# A nanobody interface on a DUF2922 domain

A lone phenylalanine, set in a loop, is the only aromatic residue at this site on a DUF2922 domain-containing protein from Bacillota. The site also includes a helix bearing both aliphatic and charged side chains, and a strand that runs into an acidic loop.

Target sequence: MNMPEIKATMVFERADGKKSTVSVSDADPAVTAAELNSAMDLILAKNVFAPDNNEFVKKISGKLISTTTQDFEMSV

Starting nanobody: QVQLQESGGGLVQPGGSLRLSCAASGSIFSSEMMGWYRQPPGKQREWVATILPGNMKTYADSVKGRFAISRDNAKNTVYLQMNDLKPEDTAVYYCNAVSMESDSWGQGTQVTVSS

Predicted complex (target, then binder):
């Protein structure tokens, strides 16, 4: 069964004004924008990816990227 | 409170594989952010992998392509499949569960990669 491959990116602003991207390499095919938003809220509230003491202070963007691949048998 | 118990650690040769398990008590599993951290001997604890709502998965650069995080909501369990293990993967591995209400840690499981 050809299910889509799901990737995501979550971009946050840090306290120093710079941006950080959290990249998602895999997700459920049925993942929703609401789930993405909830994940970003949780990351902000718990500050789990605060590199160099520059905590994330707001959400900038979130993207879900769906890729479908169709393979063809090329014979004779 | 959520209780976490890691298992599956052990001694393995370089290039080998192990699967770690983290069993959670409670029924709030699907909305949690679950993760694996490790503490190498004499070093600070470092992040390894995280699984988010919607089974969104993210990894530290040092383990990408070798480690895979997953979860089974029916068993309230998170797994870390570790392949192509190297001596630098030797550490105590900790499971972490995070929600808006709590931040819970397991007691850790030792992984030793040595010939």
């Amino acid at each position: 069964m050809n299910m889509p491959e799901i990737k995501a990116t979550m971009v946050f602003e840090r306290a120093d004004g710079k941006k950080s991207t959290v990249s998602v390499s895999d997700a459920d095919p049925a993942v929703t924008a609401a789930e993405l938003n909830s994940a970003m809220d949780l990351i902000l509230a718990k500050n789990v990816f605060a590199p160099d003491n520059n905590e994330f202070v707001k959400k900038i963007s979130g993207k879900l990227i769906s890729t479908t691949t169709q393979d063809f048998e090329m014979s004779v | 409170q959520v209780q976490l118990q890691e298992s599956g650690g052990g001694l393995v040769q370089p290039g080998g594989s192990l699967r770690l398990s983290c069993a959670a008590s409670g029924s709030i599993f699907s909305s949690e952010m679950m993760g694996w951290y490790r503490q190498p001997p004499g070093k600070q604890r470092e992040w390894v992998a995280t699984i988010l709502p919607g089974n969104m998965k993210t990894y530290a650069d040092s383990v990408k392509g070798r480690f895979a995080i997953s979860r089974d909501n029916a068993k309230n369990t998170v797994y870390l499949q570790m392949n192509d293990l190297k001596p630098e993967d030797t550490a105590v591995y900790y499971c972490n569960a995070v929600s808006m209400e709590s931040d819970s840690w397991g007691q850790g499981t030792q992984v030793t990669v040595s010939s």

The complexes described here are computed, as is every effect on binding, and nothing is measured. Residues are numbered sequentially along each chain, without an antibody scheme. Each mutant is made from, and compared with, the baseline, meaning the best design so far.

## CDR2 and the rim of the site

The first change, Y59H, replaces a CDR2 tyrosine that only grazes target Ser25. Predicted binding is reduced. His59 finds no lasting partner, and binder Asn55 and Lys57 lose hydrogen bonds to target Asp28 and Asp26, so the tyrosine may support the loop indirectly.

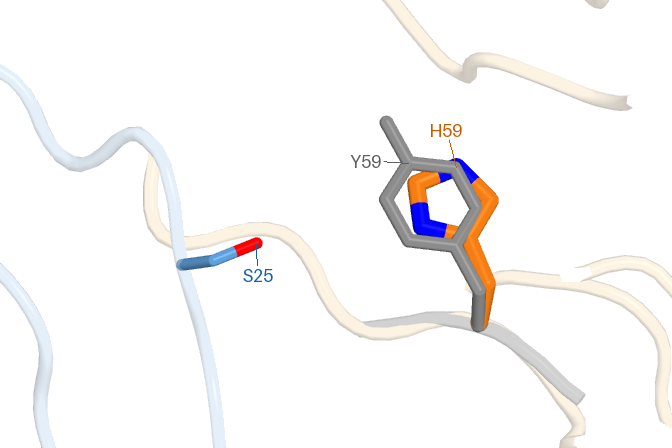
Y59H near target Ser25, with the old side chain in gray, the new one in orange and the target in blue. Dashes in these pictures mark polar contacts in a single prediction; only those that persist from model to model count as bonds in the text.

In CDR2, Gly54 forms a backbone hydrogen bond with target Asp28. Changing it to proline, G54P, is expected to reduce affinity. The ring meets target Val31 and Glu35, but the hydrogen bond disappears and binder Pro53 leaves target Ala39. Proline is rigid and lacks an amide hydrogen, which probably suits this turn poorly.

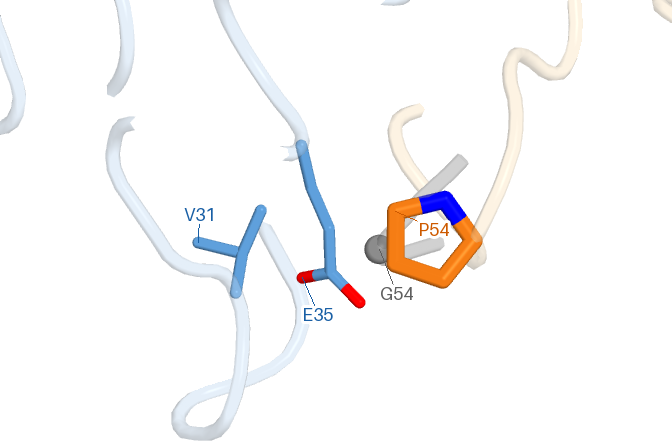
G54P beside target Val31 and Glu35.

S31N alters a CDR1 serine at the fringe of target Leu42. Predicted binding is essentially unchanged, and the serine is retained. Asn31 is just as peripheral, consistent with a position that contributes little.

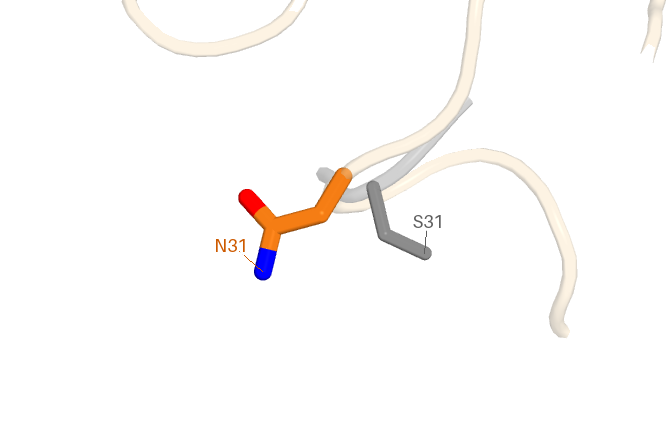
S31N, with no target residue near enough to be drawn.

M100L shortens a CDR3 methionine that lies against target Leu42 and Ala45 and bonds through its backbone to Lys46. The change is predicted to diminish binding. Leu100 keeps only the Leu42 contact, and two CDR2 hydrogen bonds also go. A branched side chain seems unable to cover as much of the helix.

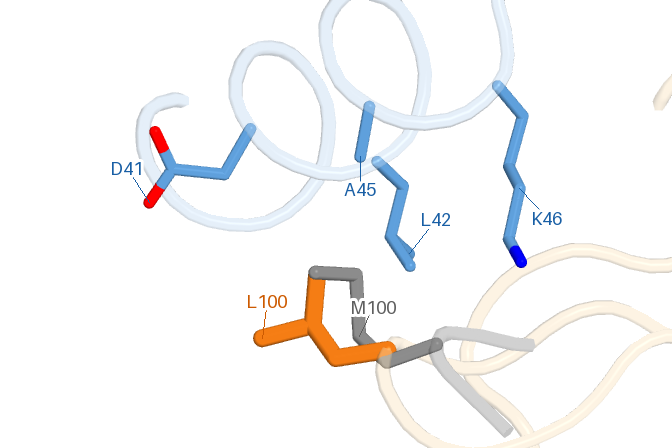
M100L with target Asp41, Leu42, Ala45 and Lys46.

## The hydrophobic surface between strand and helix

T50W/M56I changes two CDR2 residues: Thr50, which touches target Phe49, and Met56, which nestles among target Val24, Ala27, Val31 and Leu36. The pair is expected to reduce affinity. Trp50 meets target Val48 instead, Ile56 misses Ala27, and three backbone hydrogen bonds between the chains are lost. Either added bulk or branching could displace the loop.

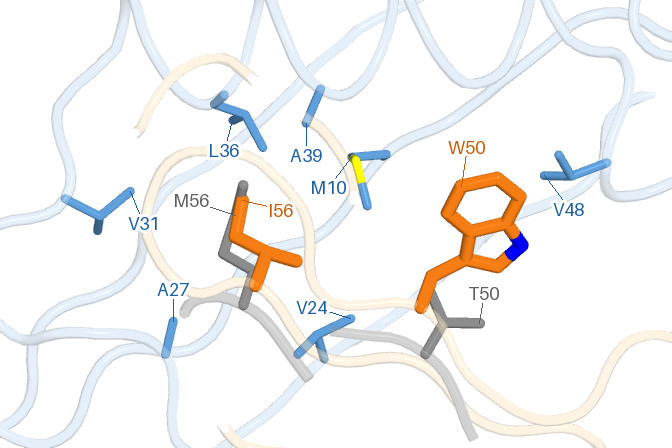
T50W/M56I among target residues including Val24, Ala27, Val31, Leu36 and Val48.

M56V places a smaller, branched residue in the same nonpolar cluster. Predicted binding is greatly reduced. The complex cannot be modelled reliably, but valine is plausibly too short to fill the space that methionine occupies.

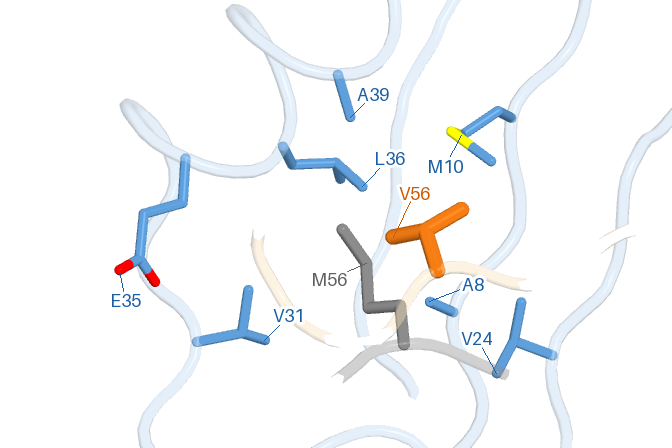
M56V with nearby target residues, including Val24, Val31 and Leu36.

L52V trims one carbon from the CDR2 leucine resting on Ala39 and Ile43 of the target helix. This is predicted to diminish binding sharply. No dependable binding arrangement emerges, which suggests that leucine's reach matters here.

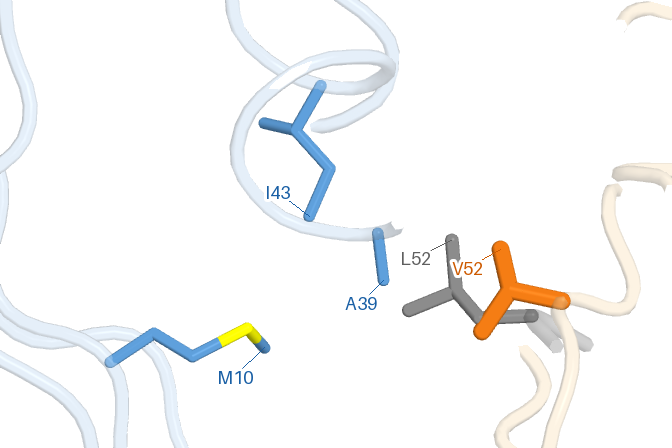
L52V facing target Met10, Ala39 and Ile43.

## The helix face and the CDR2 turn

G54P/S102G combines proline at the glycine bonded to target Asp28 with removal of a CDR3 side chain that brushes target Lys46. Expected affinity falls steeply, and the nanobody's placement becomes uncertain. Since G54P alone costs less, Gly102 appears to add to the damage, perhaps by loosening CDR3.

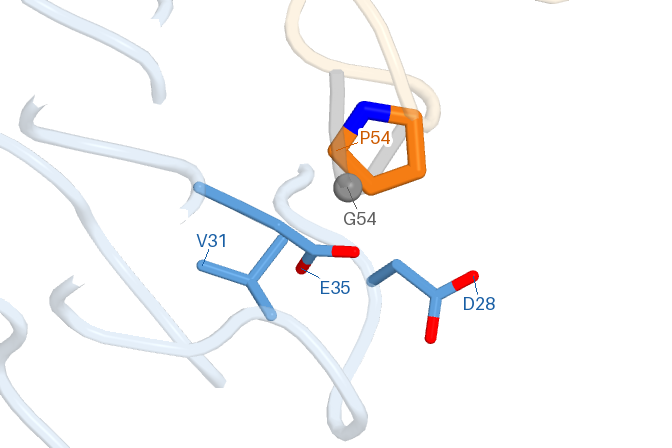
G54P with target Asp28, Val31 and Glu35.

V98A/S99N alters two CDR3 residues that engage target Lys46, Val98 by packing and Ser99 by a backbone hydrogen bond. The pair is predicted to boost binding, and this mutant becomes the baseline. Both interactions persist, while binder Met33 gains target Lys46 and binder Met100 gains target Asp41, although CDR2 gives up some contacts. The smaller alanine may let the helix settle closer, but neither change can be credited alone.

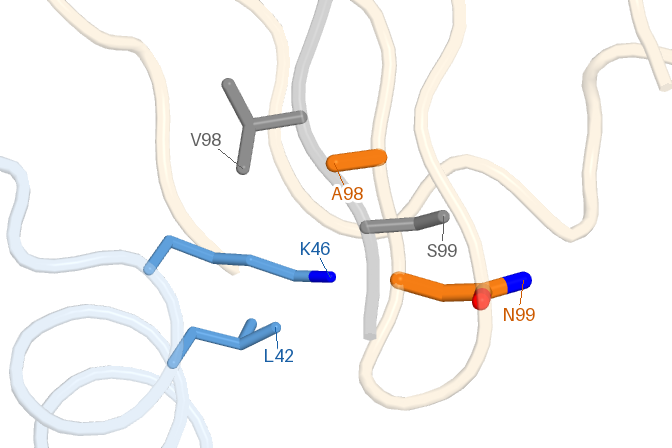
V98A/S99N beside target Leu42 and Lys46.

G54H adds an imidazole to the residue whose backbone pairs with target Asp28. Predicted binding is reduced. His54 keeps that bond, touches target Asp28, Val31 and Glu35, and hydrogen-bonds to Glu35. However, binder Pro53 loses its hold on target Glu35, Ala39 and Leu42, a loss that apparently outweighs the gains.

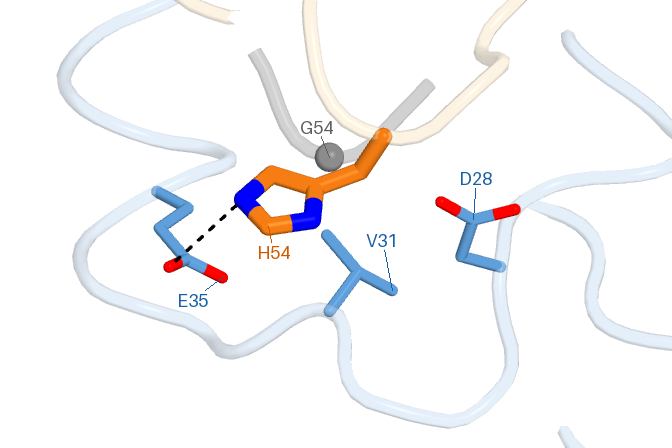
G54H with target Asp28, Val31 and Glu35.

M100R puts a positive charge in place of the methionine now spanning target Asp41, Leu42 and Ala45. It is expected to reduce affinity. Arg100 forms a salt bridge with Asp41 but gives up the packing, suggesting that an exposed ion pair is worth less here than nonpolar coverage.

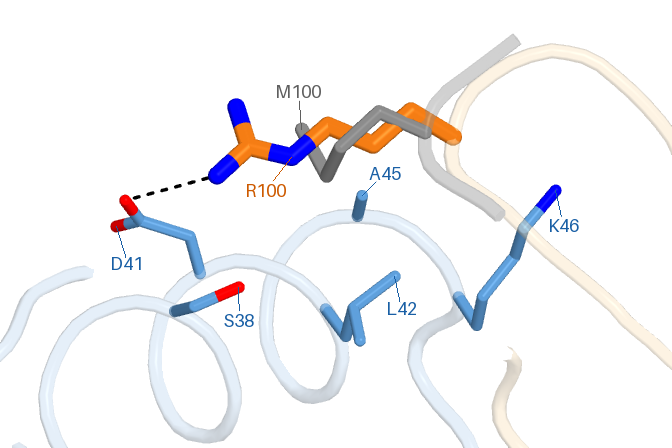
M100R along target Ser38, Asp41, Leu42, Ala45 and Lys46.

M33N/G54A changes the CDR1 methionine touching target Leu42, Lys46 and Val48, along with the glycine paired with target Asp28. Predicted binding is much reduced. Asn33 retains only Leu42. Ala54 keeps its backbone bond and adds target Val31, but binder Pro53 loses part of its helix contact. Either change could be responsible, or both.

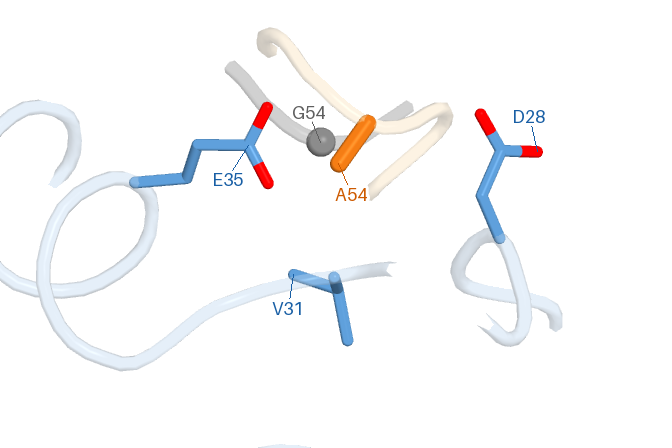
G54A near target Asp28, Val31 and Glu35.

E32Y exchanges a CDR1 glutamate, marginally in contact with target Leu42, for an aromatic residue. The change is predicted to diminish binding. Tyr32 has no stable partner and binder Pro53 loses target Glu35, but the contacts offer no clear link between the two.

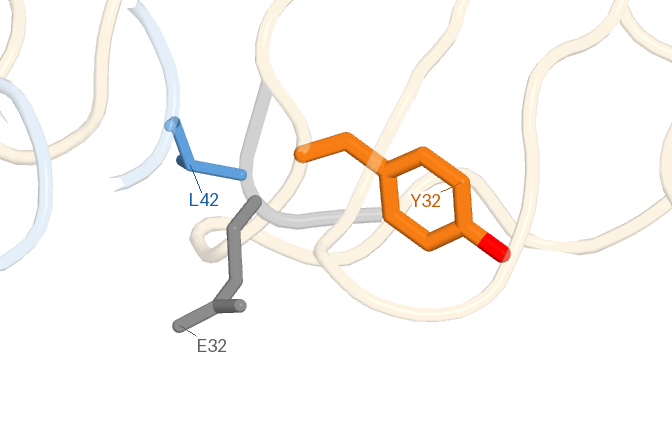
E32Y near target Leu42.

L52S/G54L makes the binder's contact with target Ala39 and Ile43 small and polar, and enlarges the glycine facing target Asp28. The combination is expected to reduce affinity severely. No trustworthy complex results. Other mutants at both positions suggest that lost packing and a crowded turn could each contribute.

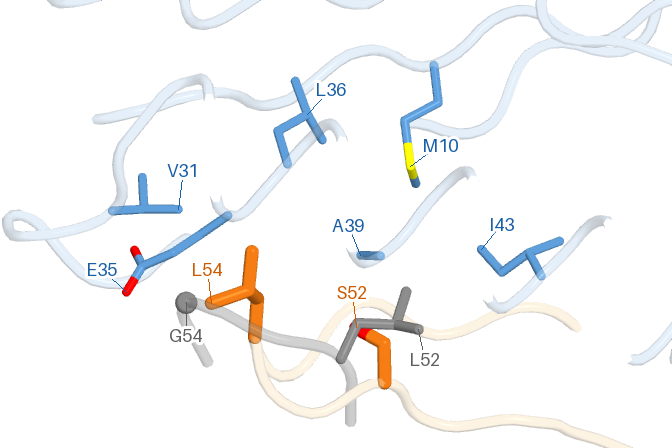
L52S/G54L with target residues including Val31, Glu35, Ala39 and Ile43.

## The strand, its neighbouring loops and CDR1

M56S substitutes a short hydroxyl side chain for the methionine lying against target Val24, Val31 and Leu36. Predicted binding drops markedly. Ser56 reaches only Val24, and binder Pro53 comes off the helix, although binder Lys57 gains a backbone bond to target Ser25. As with valine, the cluster is probably left underfilled.

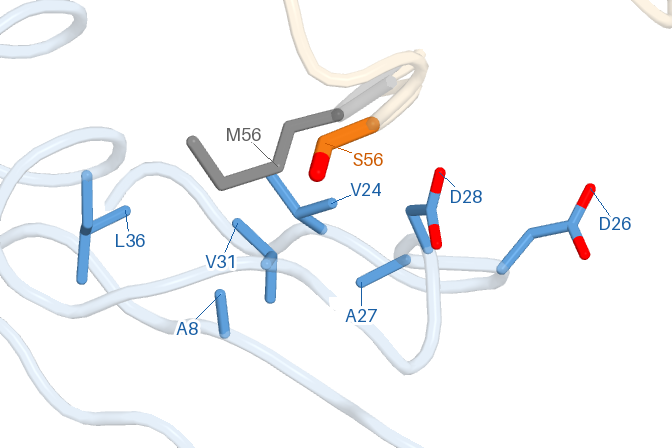
M56S among target residues including Val24, Ala27, Val31 and Leu36.

G54N introduces an amide side chain at the glycine bonded to target Asp28. It is predicted to diminish binding greatly. Asn54 touches target Val31, but the backbone bond and the helix contacts of binder Pro53 vanish. Pro53 loses packing in every reliably modelled Gly54 mutant, implying that a side chain here shifts the turn.

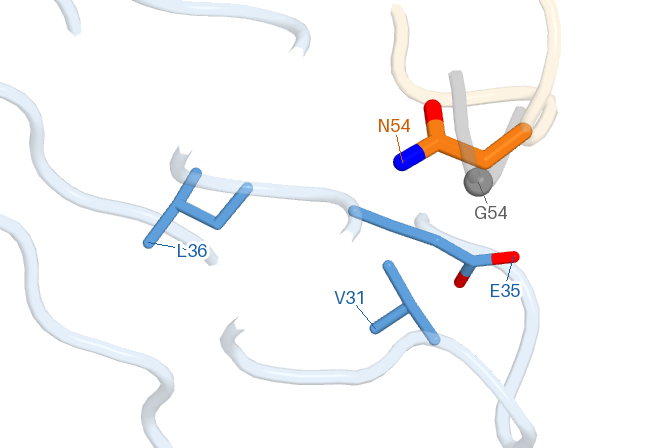
G54N beside target Val31, Glu35 and Leu36.

T58K lengthens a CDR2 residue that rests on Val22 of the target strand. The change is expected to enhance affinity and is carried forward. Lys58 spans target Val22, Val24 and Phe49, while binder Thr50, Asn55 and Met56 recover earlier contacts and binder Met33 loses target Leu42. No salt bridge appears, so the benefit probably comes from lysine's long aliphatic stem.

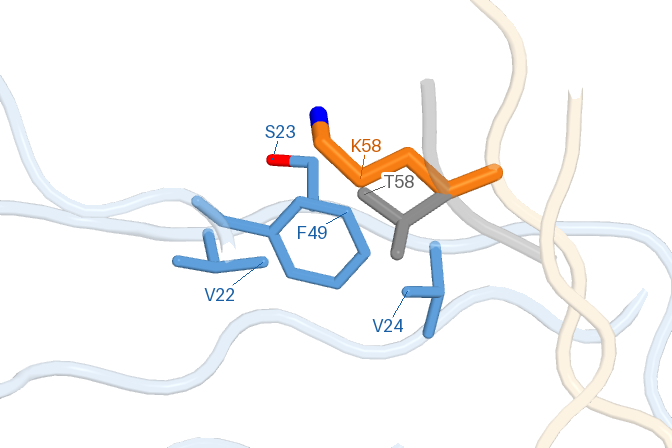
T58K with target Val22, Ser23, Val24 and Phe49.

On the baseline containing Lys58, E32Y again replaces the glutamate that skims target Leu42. Predicted binding is improved, and the change is kept. Tyr32 still makes no persistent target contact, but binder Met33 regains Leu42. The effect may be indirect and dependent on the surrounding sequence, though the contacts do not fully explain the reversal.

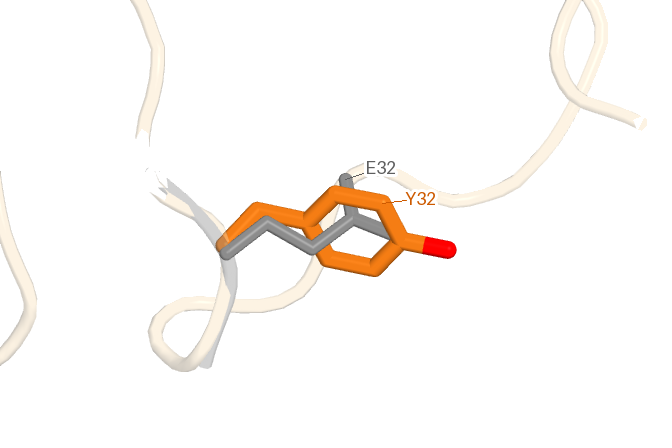
E32Y, with no target residue within drawing distance.

## The interface as a whole

The best design is E32Y/T58K/V98A/S99N. Its complex is modelled with confidence, and its predicted binding is greatly improved over the start.

Final nanobody: QVQLQESGGGLVQPGGSLRLSCAASGSIFSSYMMGWYRQPPGKQREWVATILPGNMKKYADSVKGRFAISRDNAKNTVYLQMNDLKPEDTAVYYCNAANMESDSWGQGTQVTVSS

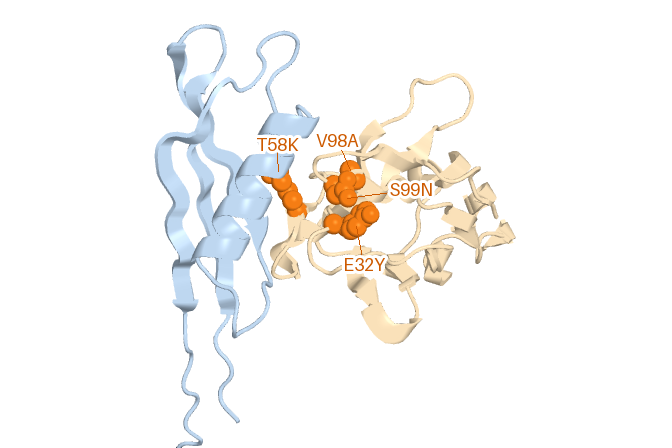
The final complex, with the target in pale blue, the binder in pale orange and the changed side chains as orange spheres.

The predictions favor a binder that covers this target's nonpolar surface with side chains of sufficient reach. In CDR2, these are Leu52 against target Ala39 and Ile43, Met56 among target Val24, Ala27 and Leu36, and Lys58 across target Val22, Val24 and Phe49. Binder Trp47 and Thr50 also meet that phenylalanine. Glycine is preferred at binder position 54, where it bonds to target Asp28 and appears to let binder Pro53 lie on the helix. Binder Lys57 adds backbone pairing with target Ser25 and a salt bridge to Asp26.

Around target Leu42 and Lys46, the models favor flexible methionines at binder positions 33 and 100, together with the Ala98 and Asn99 pair. Binder Tyr32 is favored only once Lys58 is present. They argue against shortening binder residues 52 or 56, adding a side chain at 54, replacing Tyr59 with histidine, or trading the packing of Met100 for a branched or charged residue.